Design review: an antibody Fv against a cofactor biosynthesis protein from Ruminococcus

An aspartate at the end of a helix, with a glycine just beyond it, gives this site its character. It belongs to the dinitrogenase iron-molybdenum cofactor biosynthesis protein of Ruminococcus sp., shown here perhaps as a single domain. The structures and binding outcomes below were all computed; none was measured.

Target sequence: MKIAVPYLDGKVNPAFGRSRYFKLYDIADGRIVSTAVIDNGGFEHTGLITHLKNNGVTLALVGNIGQHGADAFAEAGIELYTCNSDDADTVVSKYLDGTLELKKELRGCSFAG
Starting binder, heavy then light chain: VH: QVQLKESGPGLVAPSQSLSITCTVSGFSDTGYGVSWIRQPPGKGLEWLGVIGSFGNKYYNSAFLSRLSISKDNSKSQVFLKMNSLQTDDTAIYYCVRRSAGTDQVWGAGTTVTVSS VL: DVLMTQTPLSLPVSLGDQASISCRSSQSLDVGFGPNLLEWYLQKPGQSPQLLIYKVSNRYSGVPDRFSGSGSGTDFTLKINRVEAEDLGLYYCFQTLQFPWTFGGGTKLEIK

In silico complex, binder last:
């Protein structure tokens, strides 16, 4: 399993659709085995989702996303959850231990579809 | 191979405190949550609380005033303390290590009887 | 708190029957487009509970394919296609979306 978050200065970047960087977390045996920060490859919006899929991402944790972005994640077969912005490593670790508080509904779009 | 073992007092008098230790072996104490669950005799499962990898804690509201969960990472141990025990606190107490539904390990449980 | 209601409380079956267990939550478990955080457990007599299904429909490692989960929102179902003797015991649903995490009341799968 590989988890991605949009990444800015150690934190989950709430602006998914224009995030310059993503932090990728390789998960094996229920733990983080490696991490990497990648750039957005010059992509924006739905092109970012294809870029993440091409990097082996299977799950994304994002701050804000609109309906069109969420649909594009579903089409790419990438699981998607939304959460409040916080330290990126903390967010991923809380997801893994089951204590991450997830948003129960989509918000207005920071990522136009 | 990860294993969890609960160690508790067995018999406790009413109004006293319960302390149970969950010892985690065969794994690092980082990156995982430990949850506490109990089962009274002949009844269902009841979630008591969880401590996350960063020490963040959440409790069942019914126990909030008398329950605490803590950990000692250097010993790979997680602790449950419950004050003001009553006879209806008699149960099997379990600790459970979770990792996002992909790796989950239960202890065998420890029976606590609250009786004079 | 999210109340989880299981039905039936007792489900007598013959070996080889299909069994179906319902779990209903008092609040929606929807989180947008991600899978709902709903698990199913089996507790065999004298044993600790064991995870069968996570995120509604994913079988945990080693769980036979005769177990399947489905549902969304407030309504969830565990199905066992052709019950075997090793499937007998207590079944629980469990939600981990919202604190406090809550179990259903349990369903006893037993021989007629």

Each chain is numbered sequentially from its first residue. Binder residues carry their chain name; the others belong to the target. The aspartate is D97, and in the starting model heavy-chain S53 hydrogen-bonded to it through both side chain and backbone. Nearby, heavy-chain V50 and light-chain F99 lay against T99. Light-chain F33 sat by Q67 and A70, light-chain K55 formed a salt bridge with E79, and light-chain Q98 hydrogen-bonded to K104. Each step below was tried on the parent sequence, meaning the best design up to that point.

Step 1. When heavy-chain V50->Q/light-chain F99->N was introduced into the parent sequence, binding was predicted to weaken, so the parent stayed. V50, in CDR-H2, and F99, in CDR-L3, had both covered T99. Q50 instead hydrogen-bonded to the backbone of D97, while N99 made no lasting contact. New hydrogen bonds from heavy-chain R97 and D103 to the D29–G30 stretch did not compensate, perhaps because T99 had lost both of its nonpolar partners.

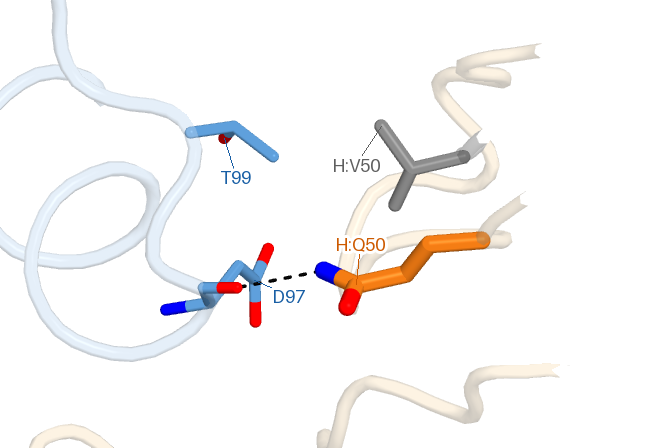
Close-up of heavy-chain V50->Q, with the old side chain in gray, the new one in orange and target residues D97 and T99 in blue. Only one of the repeated predictions is pictured each time, with dashes for its possible hydrogen bonds; some don't hold up in repeat predictions, and the text doesn't count them.

Step 2. The modeled complex suggested that heavy-chain G33->P/V50->G/S99->L loosened binding greatly, and the parent sequence was kept. G33, in CDR-H1, had only grazed D97; V50 had touched T99; S99, in CDR-H3, had hydrogen-bonded to the backbone of G30. The variant gave no reliable placement, so its new contacts cannot be read. Glycine at 50 has no side chain to cover T99, which may be part of the loss.

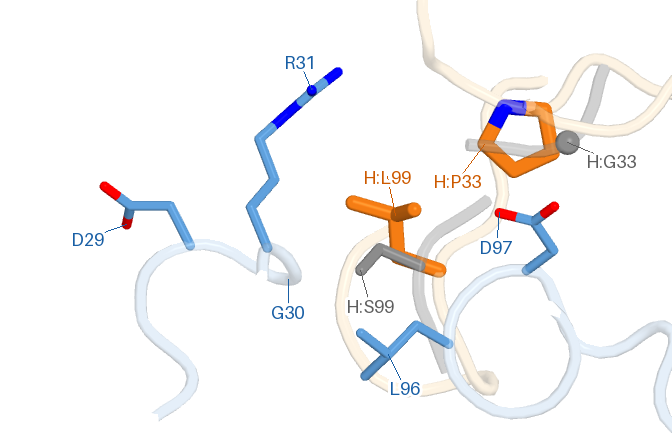
Close-up of heavy-chain S99->L and G33->P near target residues G30, L96 and D97.

Step 3. Binding verdict for heavy-chain F54->V/light-chain Q98->D: improved, by prediction, and both mutations entered the parent sequence. In CDR-H2, F54 had rested on T90 and S93; V54 touched T90 and K94. In CDR-L3, Q98 had hydrogen-bonded to K104, and D98 formed a salt bridge with it. Placing an acid opposite a lysine plausibly helped, though the two changes were not separated.

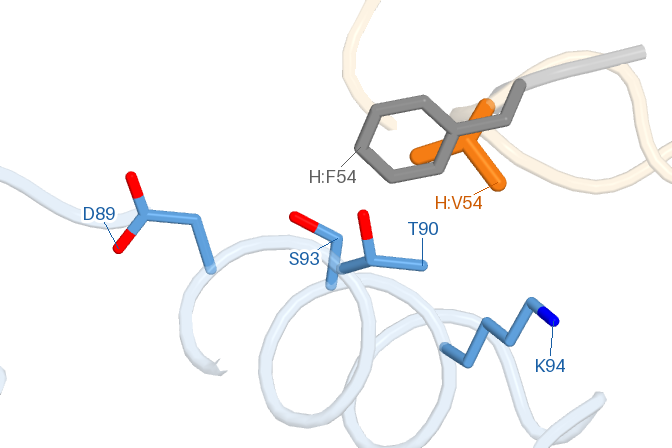
Close-up of heavy-chain F54->V near target residues T90, S93 and K94.

Step 4. All told, the heavy-chain G33->P/light-chain F33->W variant was predicted to bind far more weakly, and it was dropped. Heavy-chain P33 gained contact with D97. In CDR-L1, light-chain F33 had touched I65, A70, L80 and T82; W33 kept A70 and L80, reached L106 and added a backbone hydrogen bond with L80. Light-chain P35, however, lost its contacts with Y81. Tryptophan's extra bulk may have disturbed this loop.

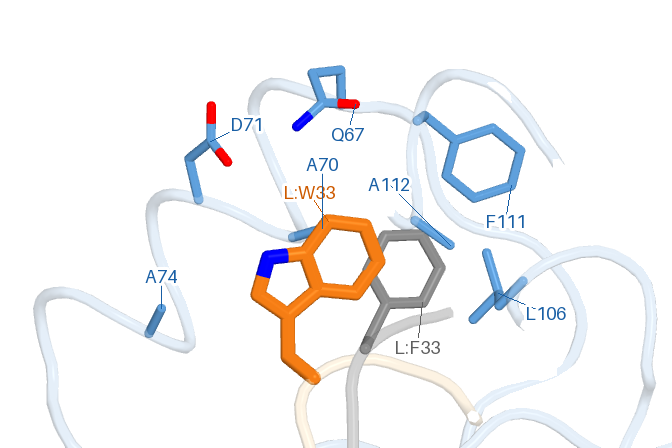
Close-up of light-chain F33->W near target residues Q67, A70 and L106.

Step 5. Following heavy-chain G52->N/S53->F and light-chain D30->G, the binder was expected to bind less tightly, and the parent sequence stood. In CDR-H2, N52 gained contact with D97 and T99, including a hydrogen bond to T99. F53 touched S93 and kept only the backbone hydrogen bond to D97. In CDR-L1, residue 30 stayed at the margin of K104 throughout. Phenylalanine cannot replace serine's side-chain hydrogen bond to D97, a likely contributor. Heavy-chain V54 and N56 also left K94.

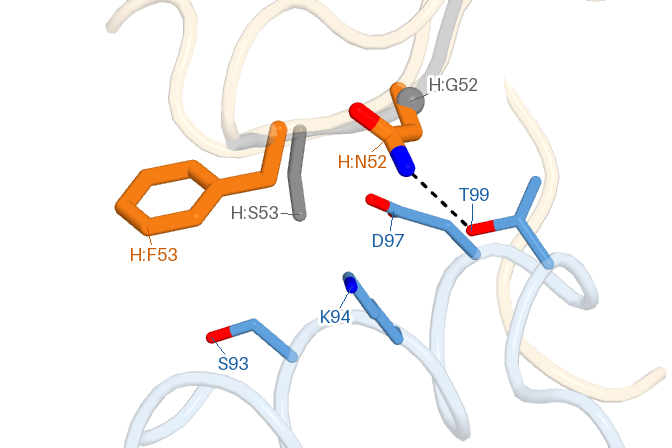
Close-up of heavy-chain S53->F and G52->N near target residues S93, D97 and T99.

Step 6. The computed interface for heavy-chain F27->W/Y58->L and light-chain K55->M was likely far worse than the parent's, so none of the three was carried forward. F27, in CDR-H1, had lain against R31; Y58, in CDR-H2, had hydrogen-bonded to E101; K55, in CDR-L2, had paired with E79 and hydrogen-bonded to Y95. The variant's pose was too uncertain to show what replaced these contacts. Methionine carries no charge to answer E79, which may explain some of the damage.

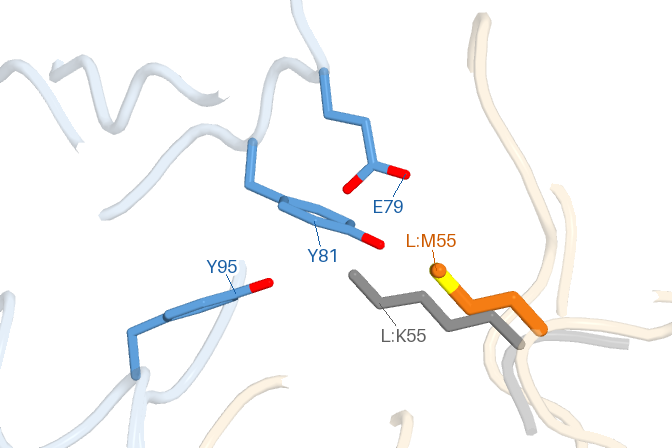
Close-up of light-chain K55->M, laid onto the pose of the earlier design, near target residues E79, Y81 and Y95.

Step 7. When heavy-chain V50->N/R98->S was introduced into the parent sequence, predicted binding weakened severely, and the parent was retained. V50 had rested on T99, whereas N50 only skimmed G98 and T99. In CDR-H3, residue 98 stayed peripheral to L96 and D97 before and after. Light-chain F33 also lost A70, and light-chain P35 its hydrogen bond to Y81. Polar asparagine may have suited the place beside T99 less well than valine, but the pair was not separated.

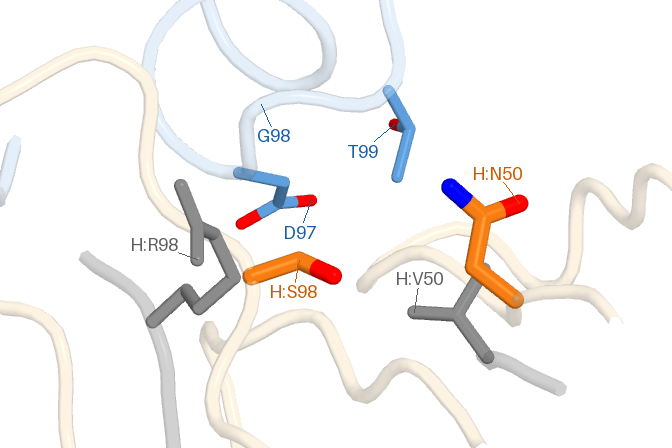
Close-up of heavy-chain R98->S and V50->N near target residues D97, G98 and T99.

Step 8. The modeled complex suggested that light-chain D30->Y/L97->V/F99->G loosened binding, and the parent sequence continued unchanged. Y30 came no closer to K104 than D30 had. In CDR-L3, L97 had touched L102 and K104, but V97 reached only K104. F99 had covered T99 and E101; G99 touched nothing. Glycine lacks the aromatic ring that made those contacts, a probable share of the cost.

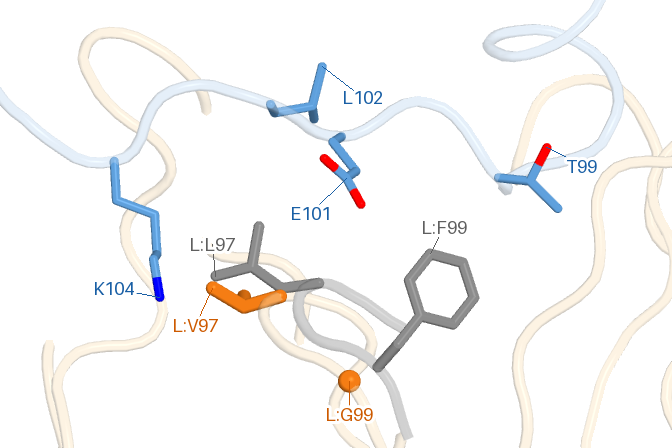
Close-up of light-chain L97->V and F99->G near target residues T99, E101, L102 and K104.

Step 9. Binding verdict for heavy-chain T102->Y/light-chain G32->R: improved, by prediction, and both joined the parent sequence. Residue 102, in CDR-H3, made no lasting contact in either form. In CDR-L1, G32 had likewise made none, but R32 hydrogen-bonded through its side chain to the backbone of I65 and through its own backbone to K103. Arginine offers a long polar side chain where glycine has none, which probably helped. Heavy-chain D29 lost its salt bridge with R31.

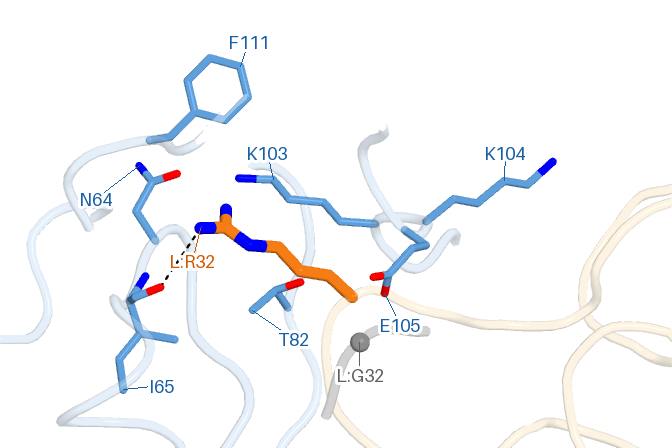
Close-up of light-chain G32->R near target residues I65, K103 and K104.

Step 10. All told, the heavy-chain G101->I/light-chain F33->Y variant was predicted to bind more weakly, and the parent sequence remained. In CDR-H3, G101 had shared a backbone hydrogen bond with L96; I101 lay against M1 and G30 instead. Light-chain Y33 kept I65, A70, L80 and T82 but lost Q67. The missing backbone bond to L96 may account for part of the decline.

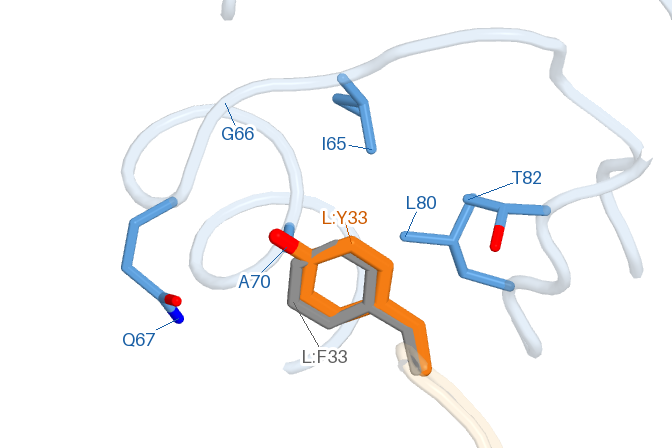
Close-up of light-chain F33->Y near target residues I65, Q67, A70, L80 and T82.

Step 11. Following heavy-chain G52->P/S53->A and light-chain F99->L, the binder was expected to bind far less tightly, and the parent sequence was kept. P52 contacted D97. S53 had hydrogen-bonded through its side chain to D97 and the backbone of S93; A53 retained only the backbone bond to D97. L99 lost F99's contact with T99. Alanine has no hydroxyl for those side-chain bonds, a likely part of the loss.

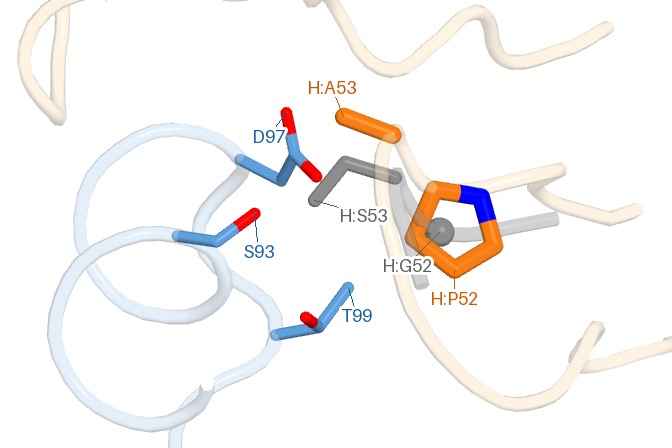
Close-up of heavy-chain S53->A and G52->P near target residues S93, D97 and T99.

Step 12. The computed interface for heavy-chain G31->D/Y32->F and light-chain D30->L was likely better than the parent's, and all three were carried forward. In CDR-H1, G31 had touched nothing, while D31 lay against R31; F32 came only marginally near D29, R31 and D97. In CDR-L1, L30 gained contact and a backbone hydrogen bond with E105. Opposite charges at D31 and R31 plausibly contributed, although heavy-chain G101 lost its bond to L96.

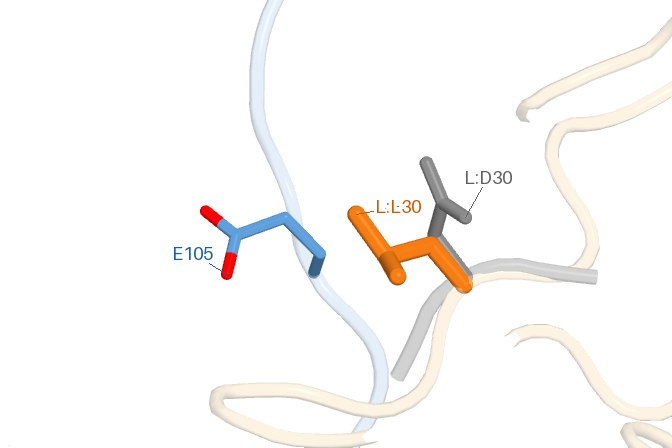
Close-up of light-chain D30->L near target residue E105.

Step 13. When heavy-chain R98->M/S99->N was introduced into the parent sequence, predicted binding was essentially unchanged, and the parent stayed. M98 remained as marginal to D97 as R98 had been. N99 made firmer contact with D97 than S99, which had only brushed L96, D97 and G98. With so little contact at either position beforehand, there was perhaps little to lose.

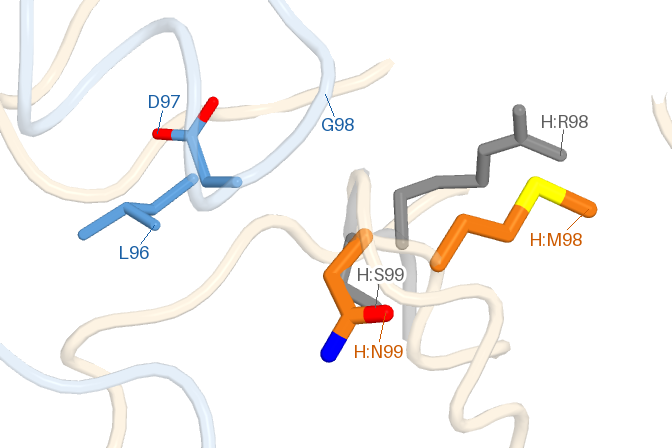
Close-up of heavy-chain S99->N and R98->M near target residues L96, D97 and G98.

Step 14. The modeled complex suggested that heavy-chain G101->I/light-chain F33->Y, retried on the newer parent sequence, did not change binding appreciably; it was not adopted. G101 now had no contact to give up, and I101 touched M1. Y33 kept all of F33's neighbors and hydrogen-bonded to the backbones of I65 and Q67. The absence of a G101–L96 bond to break may explain the milder result than in step 10.

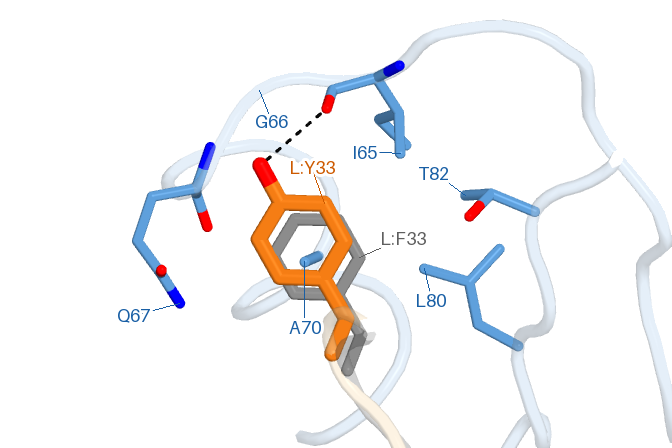
Close-up of light-chain F33->Y in the later parent sequence, near target residues I65, Q67, A70, L80 and T82.

The best design overall was the parent sequence left by step 12, predicted to bind far more strongly than the start. It carries heavy-chain G31->D/Y32->F/F54->V/T102->Y and light-chain D30->L/G32->R/Q98->D.

Final binder, heavy then light chain: VH: QVQLKESGPGLVAPSQSLSITCTVSGFSDTDFGVSWIRQPPGKGLEWLGVIGSVGNKYYNSAFLSRLSISKDNSKSQVFLKMNSLQTDDTAIYYCVRRSAGYDQVWGAGTTVTVSS VL: DVLMTQTPLSLPVSLGDQASISCRSSQSLLVRFGPNLLEWYLQKPGQSPQLLIYKVSNRYSGVPDRFSGSGSGTDFTLKINRVEAEDLGLYYCFQTLDFPWTFGGGTKLEIK

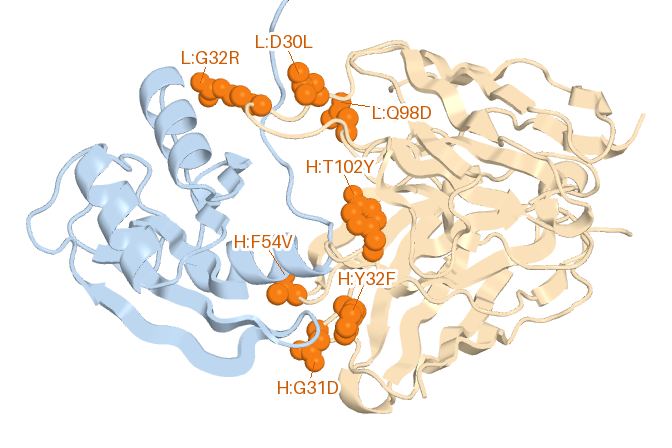
The whole final complex, with the target in pale blue, the binder in pale orange and the side chains that differ from the start as orange spheres.

What this target wants, as far as the predictions favor anything, is a hydrogen-bonding partner for D97, nonpolar cover for T99 and charges matched around the rim. Heavy-chain S53 serves D97 best as a small hydroxyl residue; phenylalanine and alanine both appeared in weaker variants. Heavy-chain V50 should stay compact and nonpolar, since glutamine, glycine and asparagine all accompanied losses. Light-chain F99 should stay aromatic, as asparagine, glycine and leucine each lost T99. Light-chain 33 needs an aromatic ring for the I65–L80 pocket: phenylalanine is the safe choice, tyrosine depended on context, and tryptophan came with a large loss.

On the rim, the predictions favor a base at light-chain 55 for E79, an acid at light-chain 98 for K104 and an acid at heavy-chain 31 for R31. Light-chain L30 and R32 add contacts along K103 to E105. Proline at heavy-chain G33 is best avoided, having appeared in two much weaker variants, and changes at heavy-chain G52 deserve caution. Because mutations were always tried in groups, these remain leanings, and single changes would be the way to test them.